The target is a phage integrase SAM-like domain-containing protein from Lysinibacillus.

Target sequence: MTLHDYLDFWMKEYVDLKLEPNTYYNYESTIRNHIAPHLGKYKVKSLTPHVTQQFINLKTREGYARQSLSIIIGILSKALNHAVYPYKYIKENPIHYVELMKDKKRKPTREELKIQPKDI

Starting minibinder sequence: MSELYRAALEFVELYRDLDPKDPEARREFEDEAERFIKRFIAADPSYTEKDRFNLFHAVLRYLDQIMEERAAAQ

All structures and changes in binding described here are computed predictions, and none has been confirmed by measurement.

The first mutant, Y15L, brings a large loss in predicted affinity. In the starting design, Y15 sits in the binder's first helix and rests against the target's K78. With leucine there, the binder cannot be placed reliably on the target. A broad aromatic ring may cover the lysine's long carbon chain better than a short, branched side chain can. The starting design remains the parent sequence, on which each mutant is built until one improves on it.

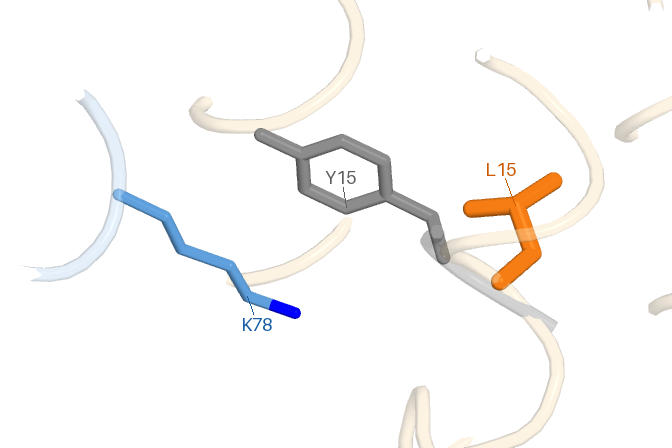
Y15L is overlaid on the parent's pose beside the target's K78, with the old side chain in gray, the new one in orange and the target residue in blue. The close-ups each come from a single predicted structure, whose polar contacts are dashed; the text follows the consensus of the predictions, so the two can differ.

The model suggests that R6W leaves affinity far lower than before. R6, also in the first helix, lies against the target's Q67, and the tryptophan mutant has no dependable binding arrangement. A rigid, bulky ring is probably a poor substitute for flexible arginine beside this polar residue. R6 stays.

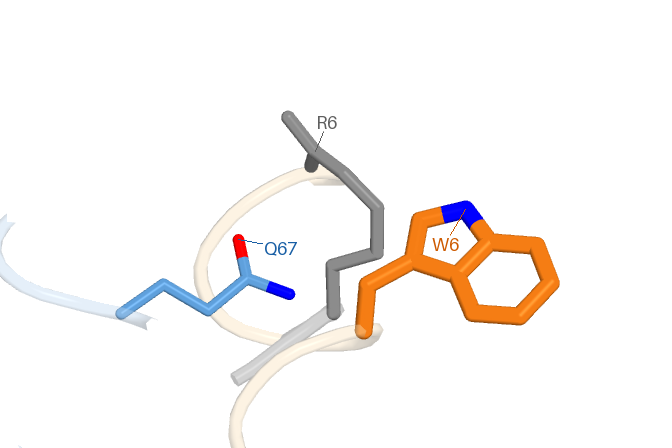
R6W is shown next to the target's Q67.

The predicted grip of the R39N mutant loosens sharply. From the binder's second helix, R39 reaches the target's I73, V98 and L100, a reminder that arginine's long stem can serve as a hydrophobic surface. Asparagine is likely too short and polar for that job, and no convincing complex emerges. The edit is dropped.

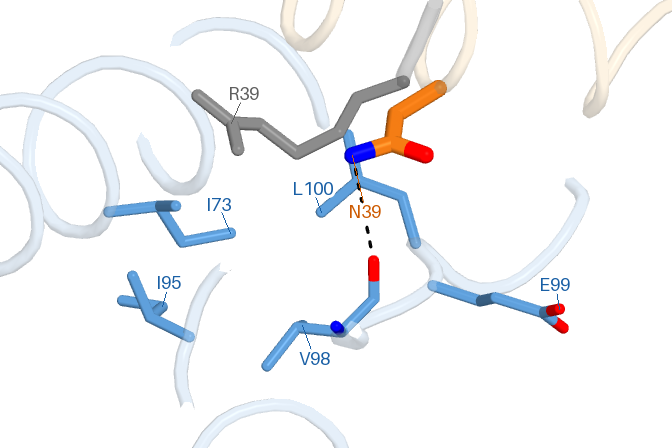
R39N appears with the target's I73, I95, V98, E99 and L100.

The L14K mutant is predicted to bind far less strongly than the parent sequence. L14, in the first helix, nestles against the target's I71, G74 and I75, while its backbone hydrogen bonds to Y27 and K78. Lysine leaves the binder's placement uncertain, plausibly because burying a charge against that nonpolar patch is costly. Leucine is kept.

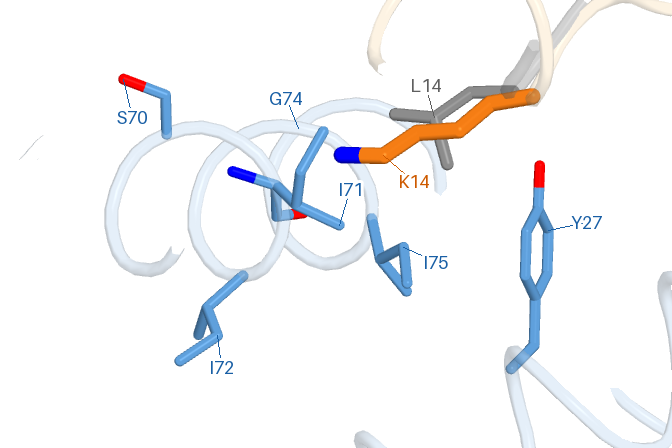
L14K is overlaid on the parent's pose among target residues including Y27, I71, G74 and I75.

Mutant R70K yields a gain in predicted affinity. Neither arginine nor lysine at this position in the binder's third helix keeps a steady contact with the target. The binder shifts, however, bringing its S2 against the target's E112 and its Y5 and A58 against the target's I115. These new contacts may help, though they do not explain how so mild a swap moves the binder. R70K joins the parent sequence.

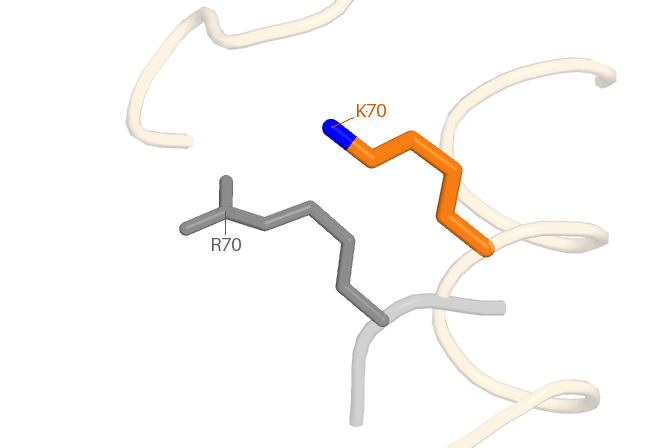
The binder's R70K edit is shown with no target residue near enough to draw.

According to the model, Y15A leaves affinity much lower than before. Alanine removes the ring that lies against the target's K78, and the binder again lacks a reliable placement. With leucine and alanine both faring badly, the position seems to need something tyrosine supplies, perhaps its reach or its flat face. Y15 is retained.

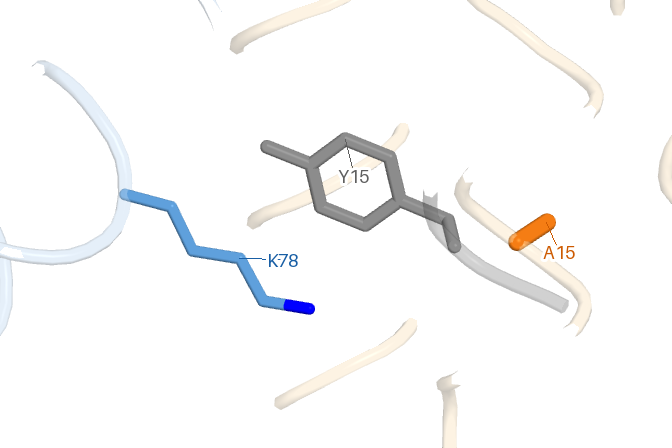
Y15A is superimposed on the parent's pose next to the target's K78.

The modelled grip of the E10A mutant tightens greatly. E10, in the first helix, hydrogen bonds to the target's Q67 and leans on both Q67 and I71. Alanine keeps only the I71 contact. Nearby, the binder's A7 trades the target's Q67 for R66 and gains a backbone hydrogen bond to S70, while the binder's S2 and F36 lose touch with the target's E112 and S70, respectively.

A hydrogen bond does not always repay the cost of pulling a charged group out of water. Small, helix-friendly alanine probably avoids that cost and lets the helix seat better. E10A is carried forward.

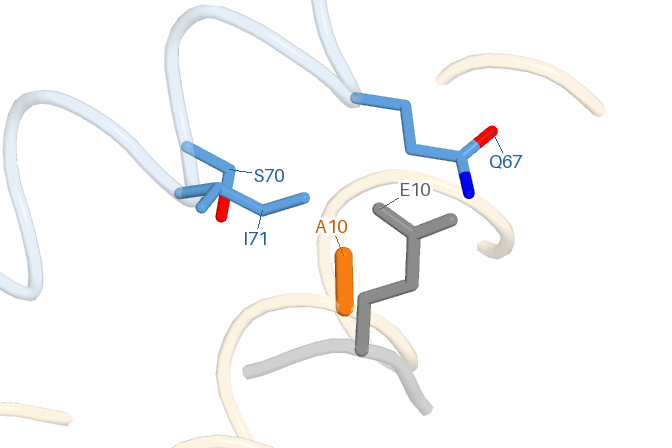
E10A is shown with the target's Q67, S70 and I71.

The F40W mutant is expected to bind less strongly than the parent sequence. Either ring at this second-helix position rests on the target's R66 and L100. With tryptophan, though, the binder's E3 and A7 stop packing against R66, and A7 returns to the target's Q67. The larger ring may disturb the first helix by more than a new hydrogen bond from the binder's R39 to the target's V98 backbone can offset. F40 stays.

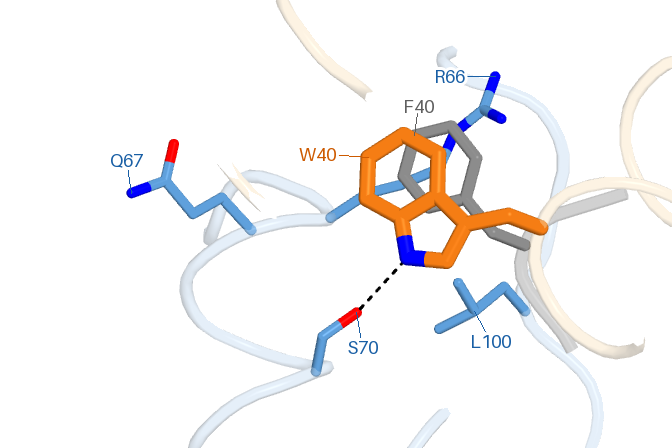
F40W appears among the target's R66, Q67, S70 and L100.

Mutant E28L shows a steep loss in predicted affinity. E28, in the second helix, only grazes the target's K78, N81 and H82, yet leucine leaves no trustworthy complex. Such light contacts do not explain so large an effect, although a negative charge near K78 could help at a distance. The parent sequence is unchanged.

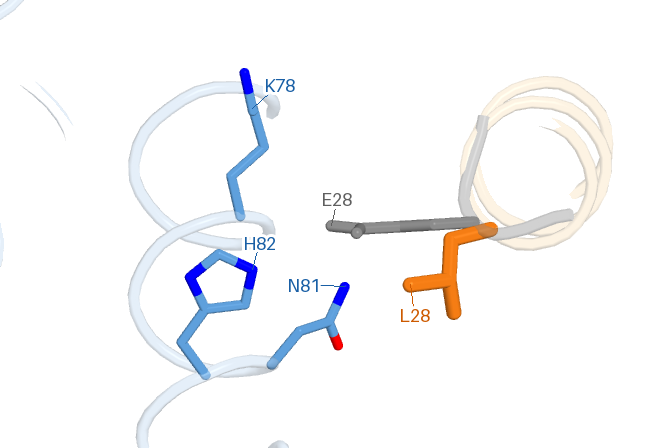
E28L is overlaid on the parent's pose near the target's K78, N81 and H82.

The model puts affinity far lower after E32H. From the second helix, E32 hydrogen bonds to the target's S77 and N81. Histidine can form hydrogen bonds too, but its ring probably cannot match the reach and geometry of the carboxylate, and the mutant's position on the target is unresolved. E32 is kept.

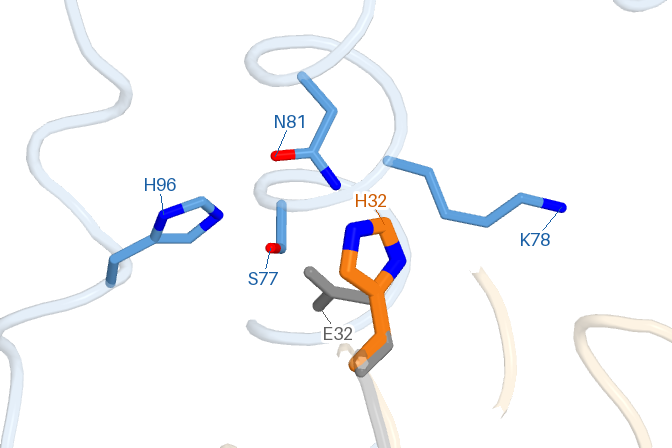
E32H is shown with the target's S77, K78, N81 and H96.

With L9F and A43D together, the predicted grip tightens. Position 9, in the first helix, makes no lasting target contact as either leucine or phenylalanine. In the loop after the second helix, A43 merely brushes the target's L100 and K102, whereas aspartate forms a salt bridge with K102. That charge pairing is an appealing explanation, but neither edit is tested alone, so the gain belongs to the pair. Both enter the parent sequence.

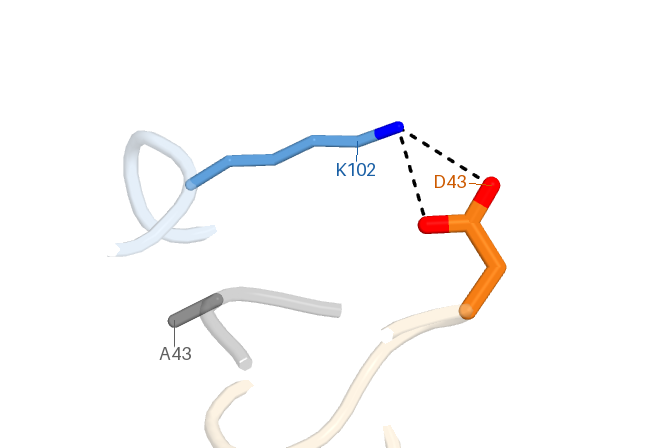
A43D is shown beside the target's K102, with the old binder laid onto the new pose.

The A10E mutant is predicted to bind much less strongly than the parent sequence. Restoring glutamate restores its hydrogen bond to the target's Q67, but the binder shifts, and its E3 and A7 lose their hold on the target's R66. Contacts gained elsewhere, including the binder's F36 against the target's S70, evidently fall short of compensating. The reversal supports the idea that a small residue here helps seat the helix, and A10 stays.

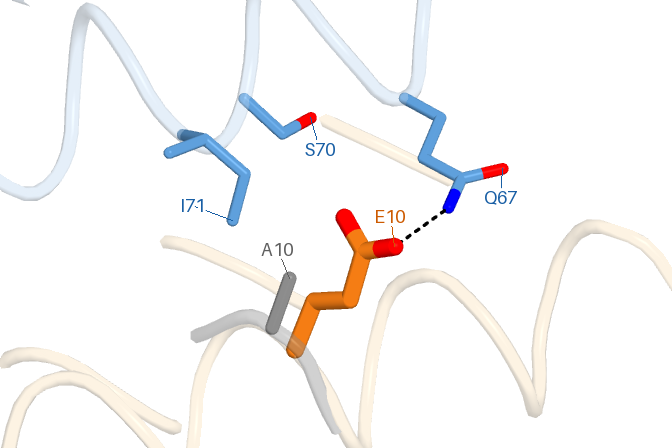
A10E appears alongside the target's Q67, S70 and I71.

The mutant combining F11Y and E28L gives a large loss in predicted affinity. F11, in the first helix, scarcely meets the target's S70, and E28 has only its glancing contacts around the target's K78. The double mutant cannot be positioned with confidence. Since E28L was very damaging alone, it could account for this result, leaving the effect of tyrosine's added hydroxyl unknown. Neither edit is kept.

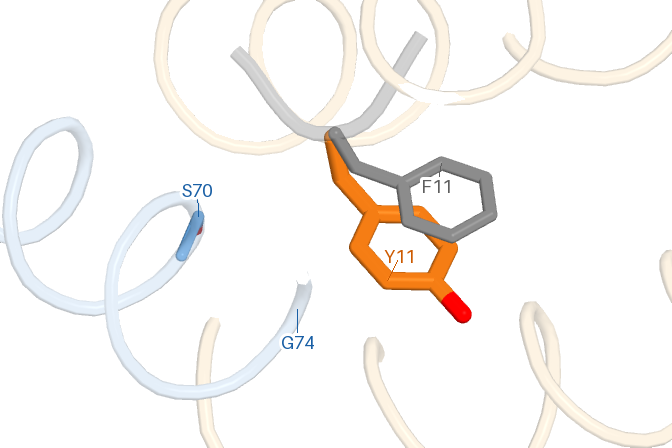
F11Y is shown near the target's S70 and G74.

The model suggests that A10T with F40W leaves affinity lower than before. Threonine keeps the contact with the target's I71 and, like glutamate, touches and hydrogen bonds to Q67. Tryptophan keeps the target's R66 and L100 and adds a backbone hydrogen bond to R66, but exchanges L69 and S70 for Q67. Meanwhile, the binder's E3 and A7 again let go of R66. Extra bulk may be unseating the first helix, although F40W also lost ground alone, so threonine's share is unclear. Both edits are set aside.

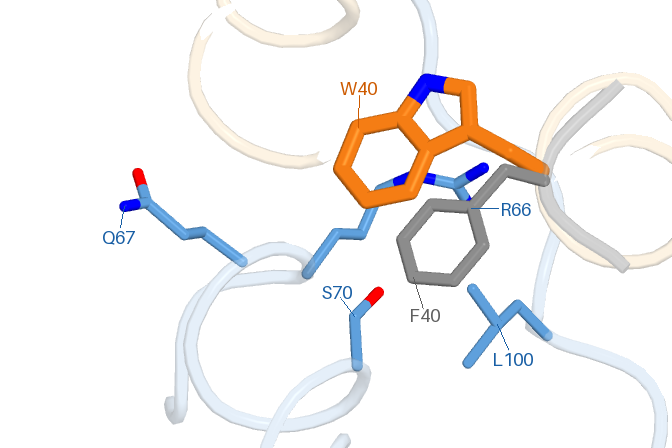
F40W is shown with the target's R66, Q67, S70 and L100, with the old binder laid onto the new pose.

The computed grip of the E3I mutant loosens greatly. Near the start of the first helix, E3 lies along the target's R66 and hydrogen bonds to its backbone. Isoleucine's side chain can neither make that bond nor complement the arginine's charge, which may be why no reliable complex is found. E3 remains.

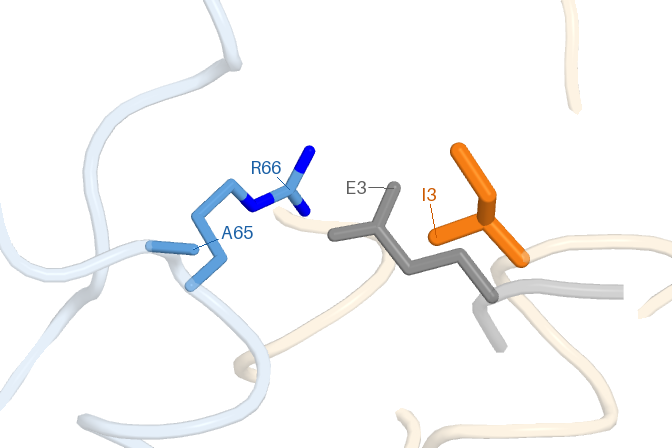
E3I appears beside the target's A65 and R66.

The A7E mutant is expected to bind far more weakly than the parent sequence. A7 sits against the target's R66, with a backbone hydrogen bond to S70. Glutamate touches R66 and Q67 and even forms a salt bridge with R66, but the binder moves. Despite new contacts with the target's P108 and E112, the binder's E3 loses R66 and its R39 loses a hydrogen bond to the target's I95 backbone. Making room for the longer side chain seems to cost more than the salt bridge returns, and alanine stays.

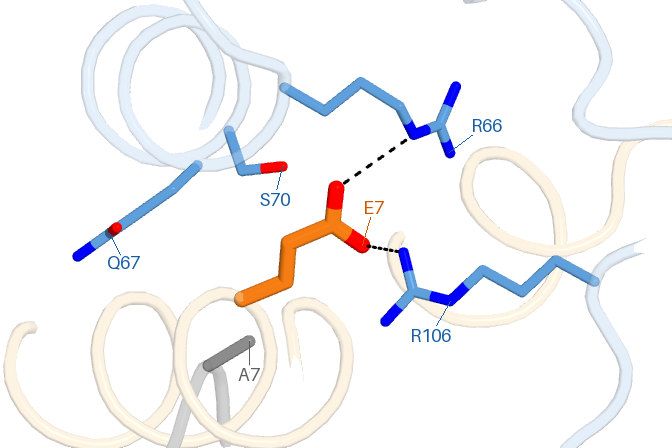
A7E is shown among the target's R66, Q67, S70 and R106.

Mutant R39S produces a large drop in predicted affinity. In the parent sequence, R39 lies against the target's I73 and hydrogen bonds to the backbone of I95. Serine does neither and only skims E99. The binder shifts, bringing its F36 onto the target's S70, I73 and G74 while its F40 leaves the target's R66. As with asparagine, a short polar side chain appears unable to replace arginine's reach. R39 is kept.

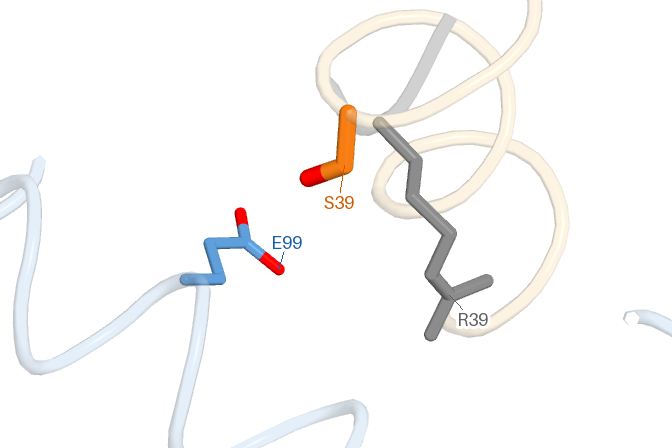
R39S is shown near the target's E99, with the old binder laid onto the new pose.

The model indicates that E28N leaves affinity lower than before. Asparagine gives up glutamate's faint contacts with the target's K78, N81 and H82, while the binder's F40 and A42 pick up the target's I73 and E99, respectively. Both neutral replacements at position 28 lose ground, which is consistent with a useful role for the negative charge, though the contacts alone do not establish one. The edit is not adopted.

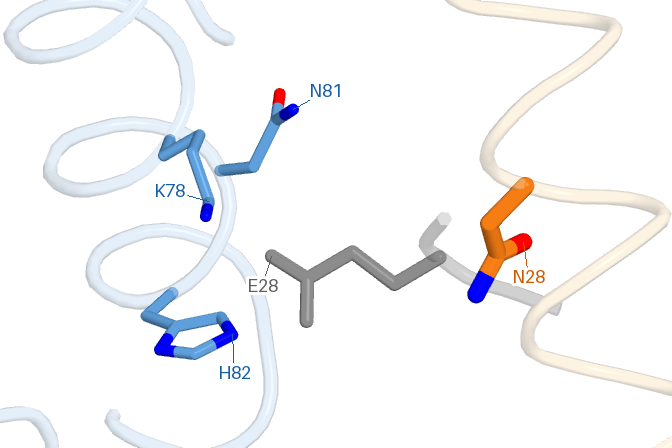
E28N appears with the target's K78, N81 and H82.

The best design in the series carries L9F, E10A, A43D and R70K. It is predicted to bind far better than the starting design, and its interface is modelled with confidence.

Final sequence: MSELYRAAFAFVELYRDLDPKDPEARREFEDEAERFIKRFIADDPSYTEKDRFNLFHAVLRYLDQIMEEKAAAQ

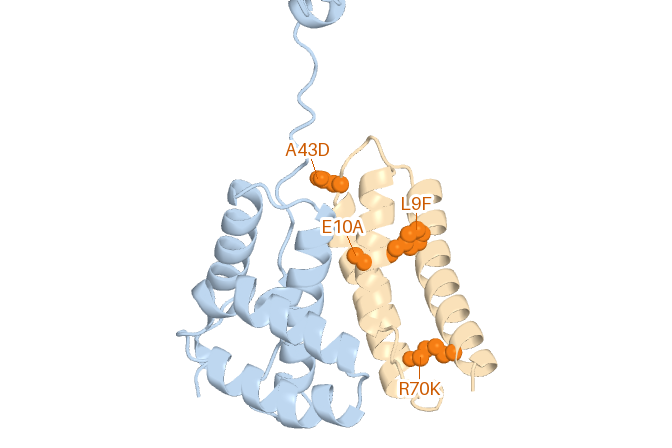
The whole final complex is shown with the target in pale blue, the binder in pale orange and the side chains that differ from the start as orange spheres.

Against this target, the predictions favor a binder whose first helix sits closely along the target's R66 to K78 stretch. On the binder, that means glutamate at position 3 to engage the target's R66, small alanines at 7 and 10, leucine at 14 for the nonpolar patch around the target's I71 and I75, and tyrosine at 15 against the target's K78.

On the binder's second helix, they favor glutamate at 32 for hydrogen bonds to the target's S77 and N81, a long arginine at 39 to reach the target's I73 and I95, and phenylalanine at 40 against the target's R66, L69, S70 and L100. Glutamate at 28 is preferred despite its light contact. Aspartate at binder position 43 pairs with the target's K102, though its benefit is seen only alongside L9F, and lysine at binder position 70 is favored without any steady contact. The binder's D17 and R35 also meet the target, around E20 and at H96 respectively, but no mutant tests them.

The predictions argue against glutamate at binder positions 7 and 10, lysine at 14, tryptophan at 6 or 40, shorter side chains at 15 or 39, and giving up the glutamates at 3, 28 and 32. They also suggest that an added hydrogen bond or salt bridge is a poor trade when it disturbs how the first helix rests against the target's R66.